# Substitutions in a minibinder against a streptococcal RNA methyltransferase

The target was ribosomal RNA small subunit methyltransferase E from Streptococcus, possibly a single domain of it. Its binding site consisted of a β-strand edge and the largely hydrophobic surface between that strand and a neighbouring helix.

Target sequence: MQQYFIKGQVENPVIIKDKDAVKHMFNVMRLTEDDQVVLVFEDGIKHLARVTDRENHVFEVIEDLADNVEMPVSVTIASGFPKGDKLELVTQKATELGAQAIWAFPADWSVVKWDGKKLAKKEDKLAKIALGAAEQSKRNRVPEVRLFEKKGGISIRIS

Starting minibinder, 83 residues: MIDYPLFLTPNPEPSDPDDDDDDFKAKVRAAVLEALEAQDIDRPGARLFEDDDGNVVLEVPLSDGADPMISFLRDLLRRLRSI

Predicted complex (target, then binder):
């Protein structure tokens, strides 16, 4: 059963406005009336929902699922970028494993420097990777991904 | 070797606040020590401490690259899931 993270608070009925979610639901998965998905709002609760109006993207919340796969520990990973530019793999695997946040900065031994525009674009790509991995691994939350231009650019705890 | 700081805090689930902080930190310490041993990280520079904000911080020196980090994270996070 497909799971989707939806911004905002749960309402019933639900109208899905996220273009990427709508495209996946109705163009890729080709959902029709009475088909079911799991919607996870900012409350972190898995809401079982049924399509009631395919044309207008309307769902009815049927049931709240008690399934909570989040760890009893919130883990933030602050890392210098791994050699070989494998940050996408680290983001995906850390999300699957249950990390709460992934923060990354250029390593002291790296000759690669990122400017602000490239950094924001890379952060957006990694955030989408985290979102997809969280949906596929049935998480109750999407980890935060943040990239910094330098180790001391934002007050993060690195020791 | 590169230090990979991990910030470890309780998940914000309701709990008895009177005694869980020391129990939490003891369980985290045990999980960390087991993961370090299992990954054969018996190296100087692995440090477990509490920062000024009350976060439990693990600094672990790992070989350069994604594979050592992912291998350690898989084992550590698996252990932390069950504390």
């Amino acid at each position: 059963m497909q799971q989707y993270f939806i911004k905002g608070q749960v309402e019933n009925p639900v109208i899905i406005k996220d273009k990427d979610a709508v495209k996946h639901m109705f163009n890729v998965m080709r959902l029709t009336e009475d088909d079911q998905v799991v919607l996870v709002f900012e409350d972190g609760i898995k809401h079982l929902a049924r399509v009631t109006d395919r044309e207008n993207h309307v769902f009815e919340v049927i049931e709240d699922l008690a399934d909570n796969v989040e760890m009893p520990v919130s883990v933030t990973i602050a890392s210098g970028f791994p050699k070989g530019d494998k940050l996408e793999l680290v983001t995906q695997k850390a999300t699957e494993l249950g990390a709460q946040a992934i923060w990354a900065f250029p390593a002291d031994w790296s000759v690669v420097k990122w400017d602000g525009k490239k950094l924001a674009k890379k952060e957006d790509k990694l955030a989408k990777i985290a979102l997809g991995a969280a949906e596929q691994s049935k998480r109750n939350r999407v980890p935060e991904v943040r990239l910094f231009e330098k180790k001391g650019g934002i007050s993060i705890r690195i020791s | 070797m590169i230090d990979y700081p991990l910030f470890l805090t309780p998940n914000p689930e309701p709990s008895d606040p009177d005694d869980d902080d020391d129990d939490f930190k003891a369980k985290v310490r045990a999980a960390v020590l087991e993961a370090l041993e299992a990954q054969d990280i018996d190296r100087p520079g692995a440090r477990l401490f509490e920062d000024d904000d009350g976060n439990v911080v693990l600094e672990v020196p790992l070989s350069d690259g994604a594979d050592p980090m992912i291998s350690f994270l898989r084992d550590l996070l698996r252990r932390l899931r069950s504390i």

The binder's first strand paired with target residues S74 to A78 through backbone hydrogen bonds, while its second helix lay across target side chains including V73, V75, I77 and L97. All structures and effects on binding were computed, not measured. Each variant was compared with its parent, the best design up to that point.

## L80N

This substitution was predicted to be strongly deleterious. In the parent, L80 on the binder's second helix rested against target V73; with asparagine, no reliable binding arrangement emerged. A polar amide is probably a poor partner for valine, whose side chain cannot replace hydrogen bonds to water.

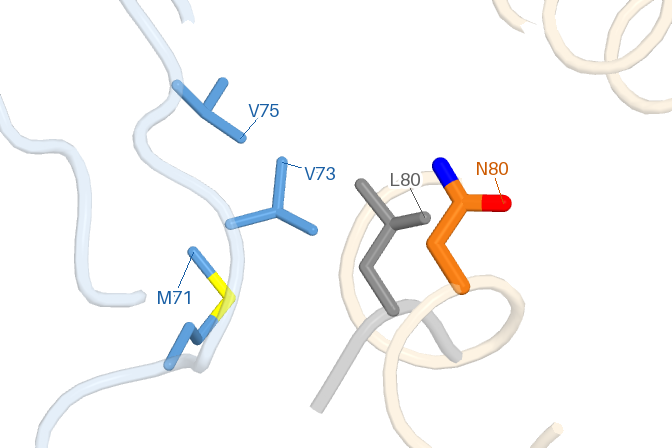
L80N with target M71, V73 and V75, showing the old side chain in gray, the new one in orange and target residues in blue. Here and below, any dashes link polar atoms that lie close in one sampled model; the text follows the consensus of the predictions, so the two can differ.

## R81M

R81M was deleterious in the prediction. The arginine, late in the second helix, had hydrogen-bonded to the backbone of target V69 and L97 while touching M71. Methionine touched target V69, E70 and M71 but made neither bond, suggesting that wider contact could not replace those polar links.

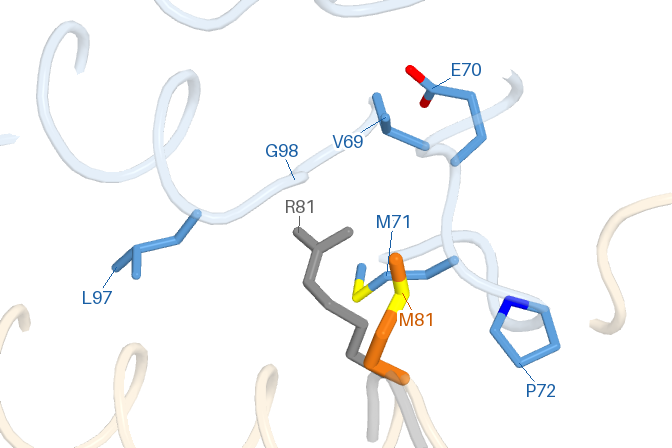
R81M with target V69, E70, M71 and L97.

## R74Y

Tyrosine at binder position 74 was predicted to be deleterious. Both side chains reached from the second helix to target L97, so the contacts did not explain the difference.

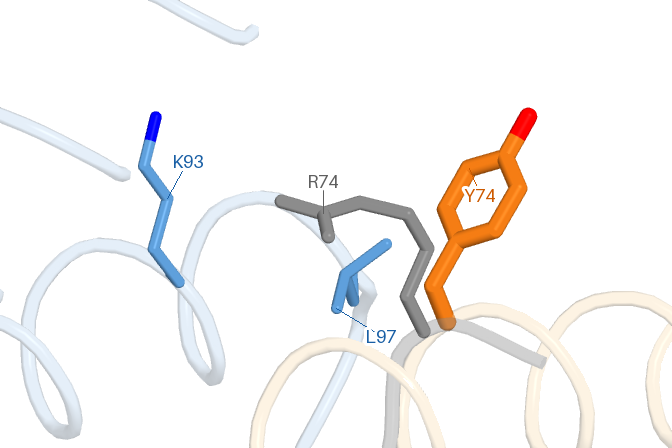
R74Y beside target K93 and L97.

## T9S

The computed effect of T9S was neutral. This first-strand position kept its backbone hydrogen bond with target S74, an interaction that does not require threonine's methyl group. The parent was retained.

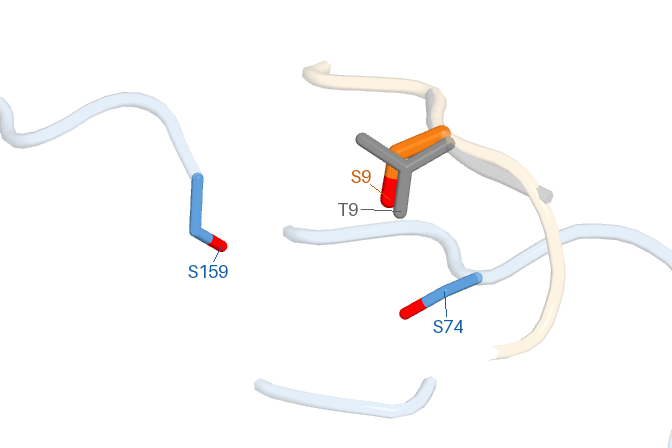
T9S with target S74 and S159.

## E59L, D64E and R81Q

Together, these were predicted to be strongly deleterious. Binder Q81 still touched target M71 but lacked arginine's bonds to the V69 and L97 backbone, perhaps because glutamine is shorter. D64E, in a loop, left only marginal contact with target W109, and binder F7 lost target R157. Position 59, on the binder's third strand, had no consistent target contact either way. The missing bonds echoed R81M, although no single substitution could be blamed.

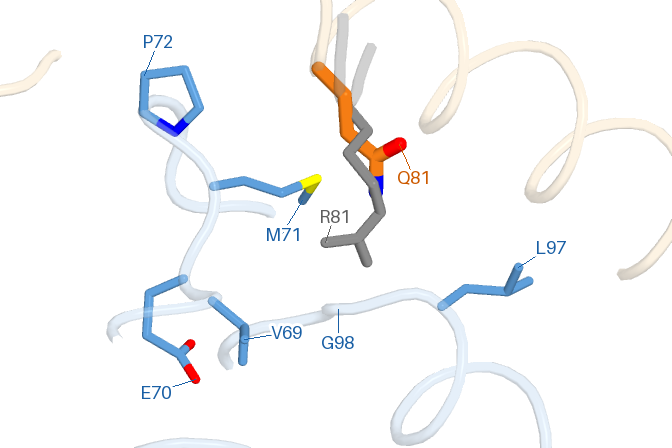
R81Q with target V69, M71 and L97.

## L6I, F49V and I83G

This variant was also modelled as strongly deleterious. On the binder's first strand, L6 had met target I77, whereas isoleucine only grazed V75 and T76. Glycine removed the binder's C-terminal contact with target V73, and second-strand position 49 engaged the target in neither form. Reduced hydrophobic coverage was a plausible cause.

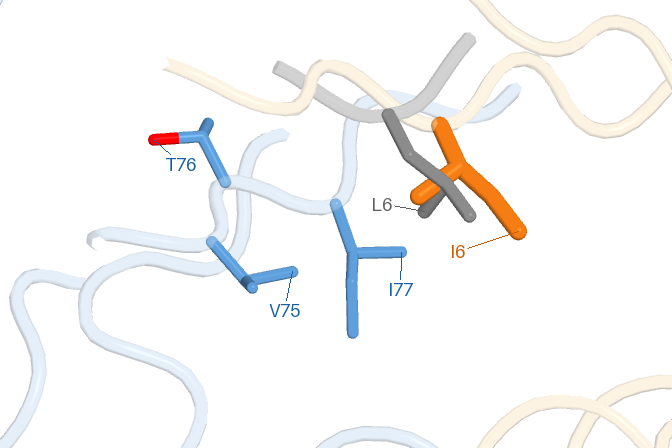
L6I beside target V75, T76 and I77.

## D51P, D53S and L73W

The combination was predicted to be strongly deleterious. Proline removed the salt bridge from binder D51 to target R157, and D53S ended a faint contact with that arginine. Binder W73 kept target I77 and reached V90, but the binder shifted, its F7 losing target R157 and its M69 losing V90. Tryptophan's bulk or proline's disturbance of the second strand might have been responsible.

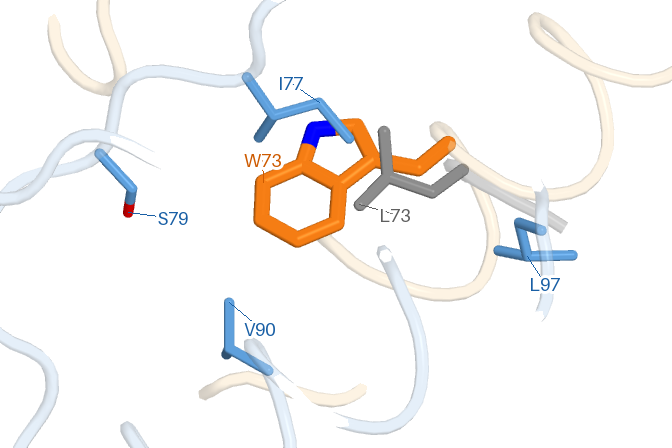
L73W among target I77, S79, V90 and L97.

## I2M, F49I and A66T

These substitutions had a deleterious predicted effect. Binder position 2 exchanged target W109 for K151, I49 skimmed target S159, and T66 in the second helix added target L89 to its K86 contact. Leaving the broad tryptophan surface may have cost more than the additions returned.

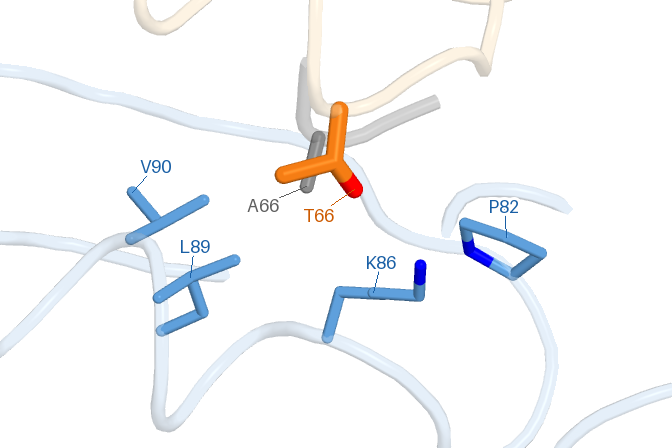
A66T with target K86, L89 and V90.

## L77N

L77N was predicted to be strongly deleterious. The binder's leucine had projected from the second helix into a cluster of target M71, V75 and L97. Asparagine gained a hydrogen bond to the L97 backbone but lost V75. Among other rearrangements, binder R81 lost its own bond to L97, and binder L8 lost target V73. The new bond apparently could not compensate for a polar group in this hydrophobic cluster.

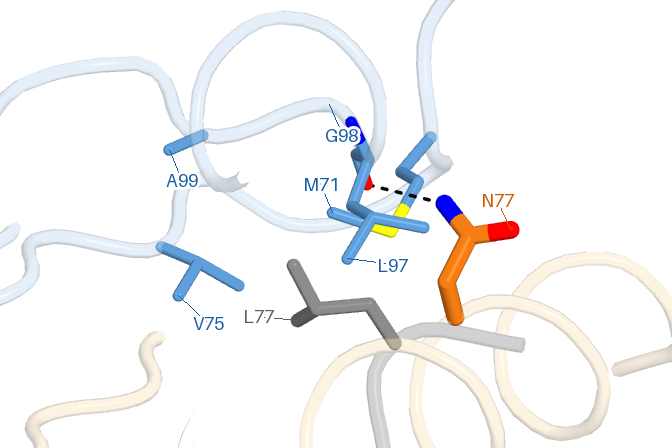
L77N among target M71, V75 and L97.

## L8I, E59S and I70A

The prediction for this set was strongly deleterious. Binder I8 kept target V73 but no longer reached V75. Binder I70 had covered L89, V90 and K93 on the target helix, whereas alanine merely brushed K93. Binder position 59 remained disengaged, and F7 lost target R157. Thinner packing from both strand and helix probably contributed.

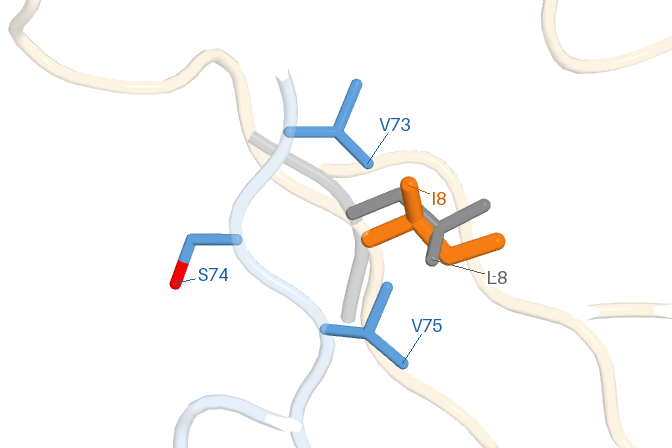
L8I beside target V73, S74 and V75.

## L6I, L73H and R81I

This variant was predicted to be strongly deleterious. In the parent, binder L6 and L73 both met target I77, and R81 bonded to the target backbone. No dependable complex was obtained for the variant, so damage from altered branching, a polar histidine or the missing arginine could only be inferred.

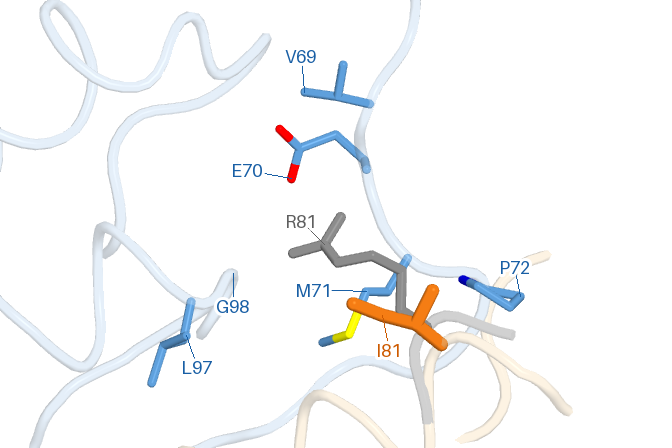
R81I with target V69, M71 and L97.

## P5T

P5T was predicted to be beneficial, and the variant became the parent. Threonine kept the backbone hydrogen bond with target A78, though not proline's packing against it. Binder I2 gained target G80, while F7 lost target R157, suggesting that this contact was dispensable. Threonine favours β-strands and has the backbone NH that proline lacks, so it may have made the pairing strand more regular.

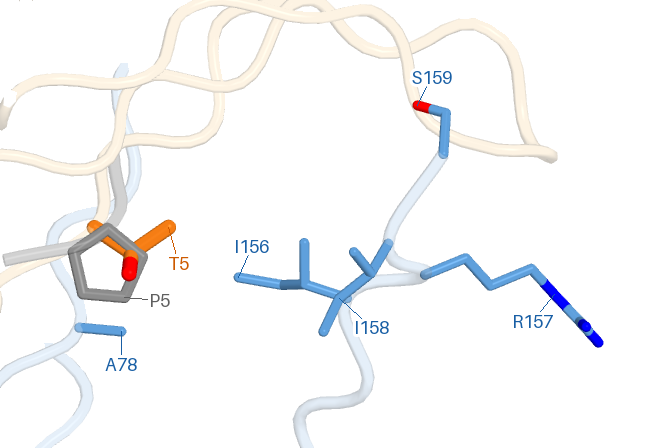
P5T with target A78, R157 and I158.

## N11M

Methionine in the loop after the first strand was computed to be neutral and was not kept. It gave up asparagine's hydrogen bond to the target M71 backbone, preserved the backbone pairing with P72 and added contact with S74. Binder F24 also gained target P72. The extra packing seemed to balance the lost bond.

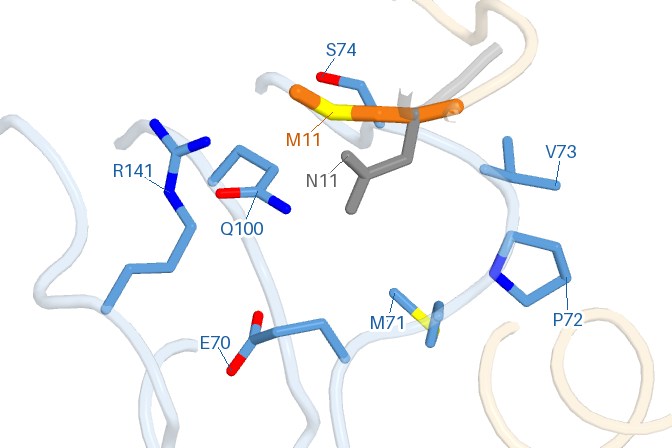
N11M with target M71, P72, V73 and S74.

## L6F, L8M and D53R

Jointly these were predicted to be beneficial, and all three were carried forward. Binder F6 still met target I77, M8 still spanned target V73 and V75, and R53 lightly touched target R157 and I158. In the binder's second helix, M69 gained target I77 and L73 gained target A94 and L97, although I70 lost target V90. Binder I2 also lost target G80. The longer strand side chains may have resettled the helix, but their effects were not isolated.

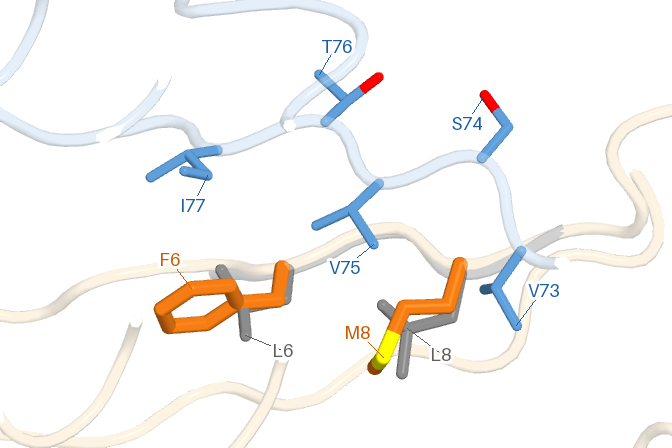
L8M and L6F along target V73, V75 and I77.

## T9K, E13D and L77P

This combination was deleterious in the modelling. Binder K9 added a hydrogen bond to the target S159 backbone, but shortening loop residue E13 removed its salt bridge with target R141. Binder P77 kept only L97 of the target's hydrophobic cluster, and binder R74 lost that leucine. Proline also tends to distort helices, which could have compounded the losses.

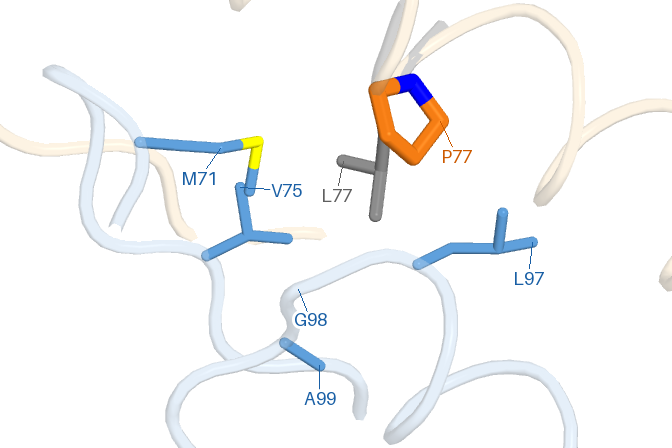
L77P among target M71, V75 and L97.

## Y4F, F7K and L77F

The net predicted effect was neutral, leaving the parent unchanged. Binder F4 extended beyond target S79 to I77, F81 and V90. Binder K7 kept its strand pairing but traded aromatic packing for a bond to the target I158 backbone. Binder F77 retained the cluster and added target I77, G98 and A99. However, binder M69 and L73 both lost target I77, so the rings may have displaced existing packing as much as added to it.

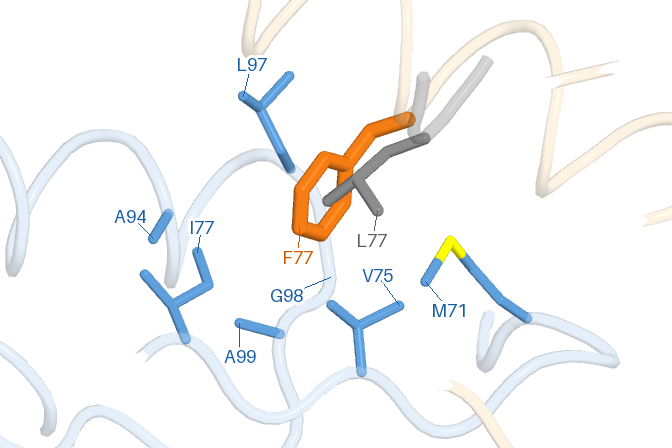
L77F with target M71, V75, I77 and L97.

## T9S

On the updated parent, T9S was again predicted to be neutral and was not adopted. The backbone bond to target S74 persisted, consistent with a position that worked mainly through its main chain.

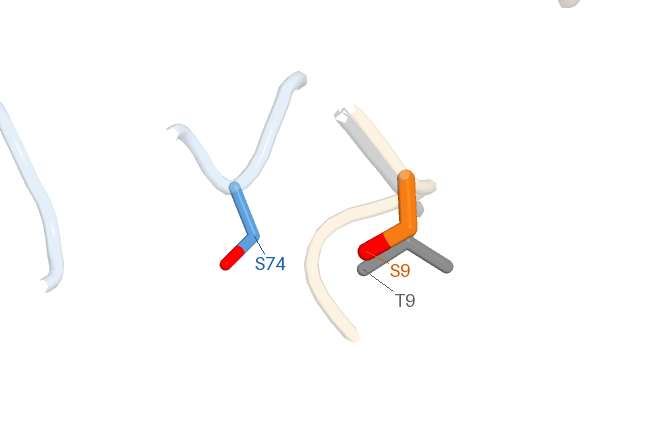
T9S beside target S74.

## F7Y, T9S and M69I

This set was predicted to be beneficial and was kept. Binder Y7 preserved the backbone bond with target T76 and the contacts with T76 and I158, while S9 stayed paired with target S74. Binder I69 only grazed target V90, where methionine had met both I77 and V90. Elsewhere, binder R53 gained target S159, while I2 lost target P82 and L73 lost target L97. These contacts did not clearly explain the gain. The neutrality of T9S alone pointed toward F7Y, M69I or a combined effect.

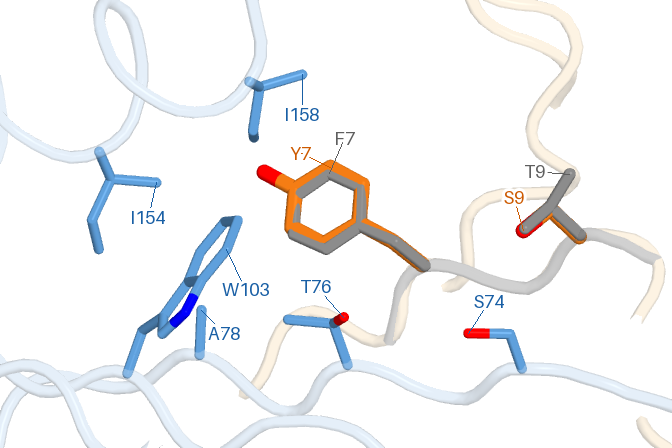
F7Y and T9S with target S74, T76 and I158.

## The resulting design

The best design carried P5T, L6F, F7Y, L8M, T9S, D53R and M69I. Together they were predicted to be strongly beneficial relative to the start, with a confidently modelled interface.

Final sequence: MIDYTFYMSPNPEPSDPDDDDDDFKAKVRAAVLEALEAQDIDRPGARLFEDDRGNVVLEVPLSDGADPIISFLRDLLRRLRSI

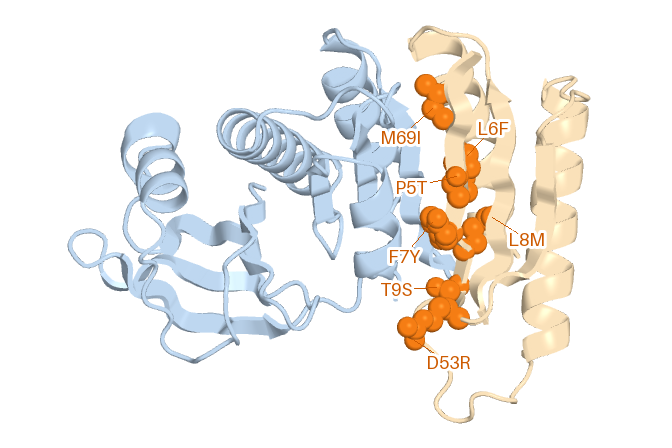
The whole final complex, with the target in pale blue, the binder in pale orange and side chains differing from the start as orange spheres.

## What this target wants from a binder

The predictions favoured a strand pairing through binder positions 5, 7 and 9 with target A78, T76 and S74. Threonine was preferred to proline at 5, and either serine or threonine served at 9. The best design placed tyrosine at 7 against target T76 and I158, phenylalanine at 6 against target I77, and methionine at 8 across target V73 and V75, although these arrived in combinations.

On the binder's second helix, the predictions favoured substantial hydrophobic side chains: I70 against target L89 and K93, L73 against target I77 and A94, L77 within the target's M71, V75 and L97 cluster, and L80, aided by terminal I83, over target V73. Arginine was preferred to tyrosine at binder position 74, and was favoured at 81, where it bonded to the target backbone.

The clearest things to avoid were asparagine at binder position 77 or 80 and removal of R81. Isoleucine at 6 or 8, truncation at 70 or 83, tryptophan or histidine at 73, and proline at 51 or 77 were also suspect, though seen only alongside other substitutions.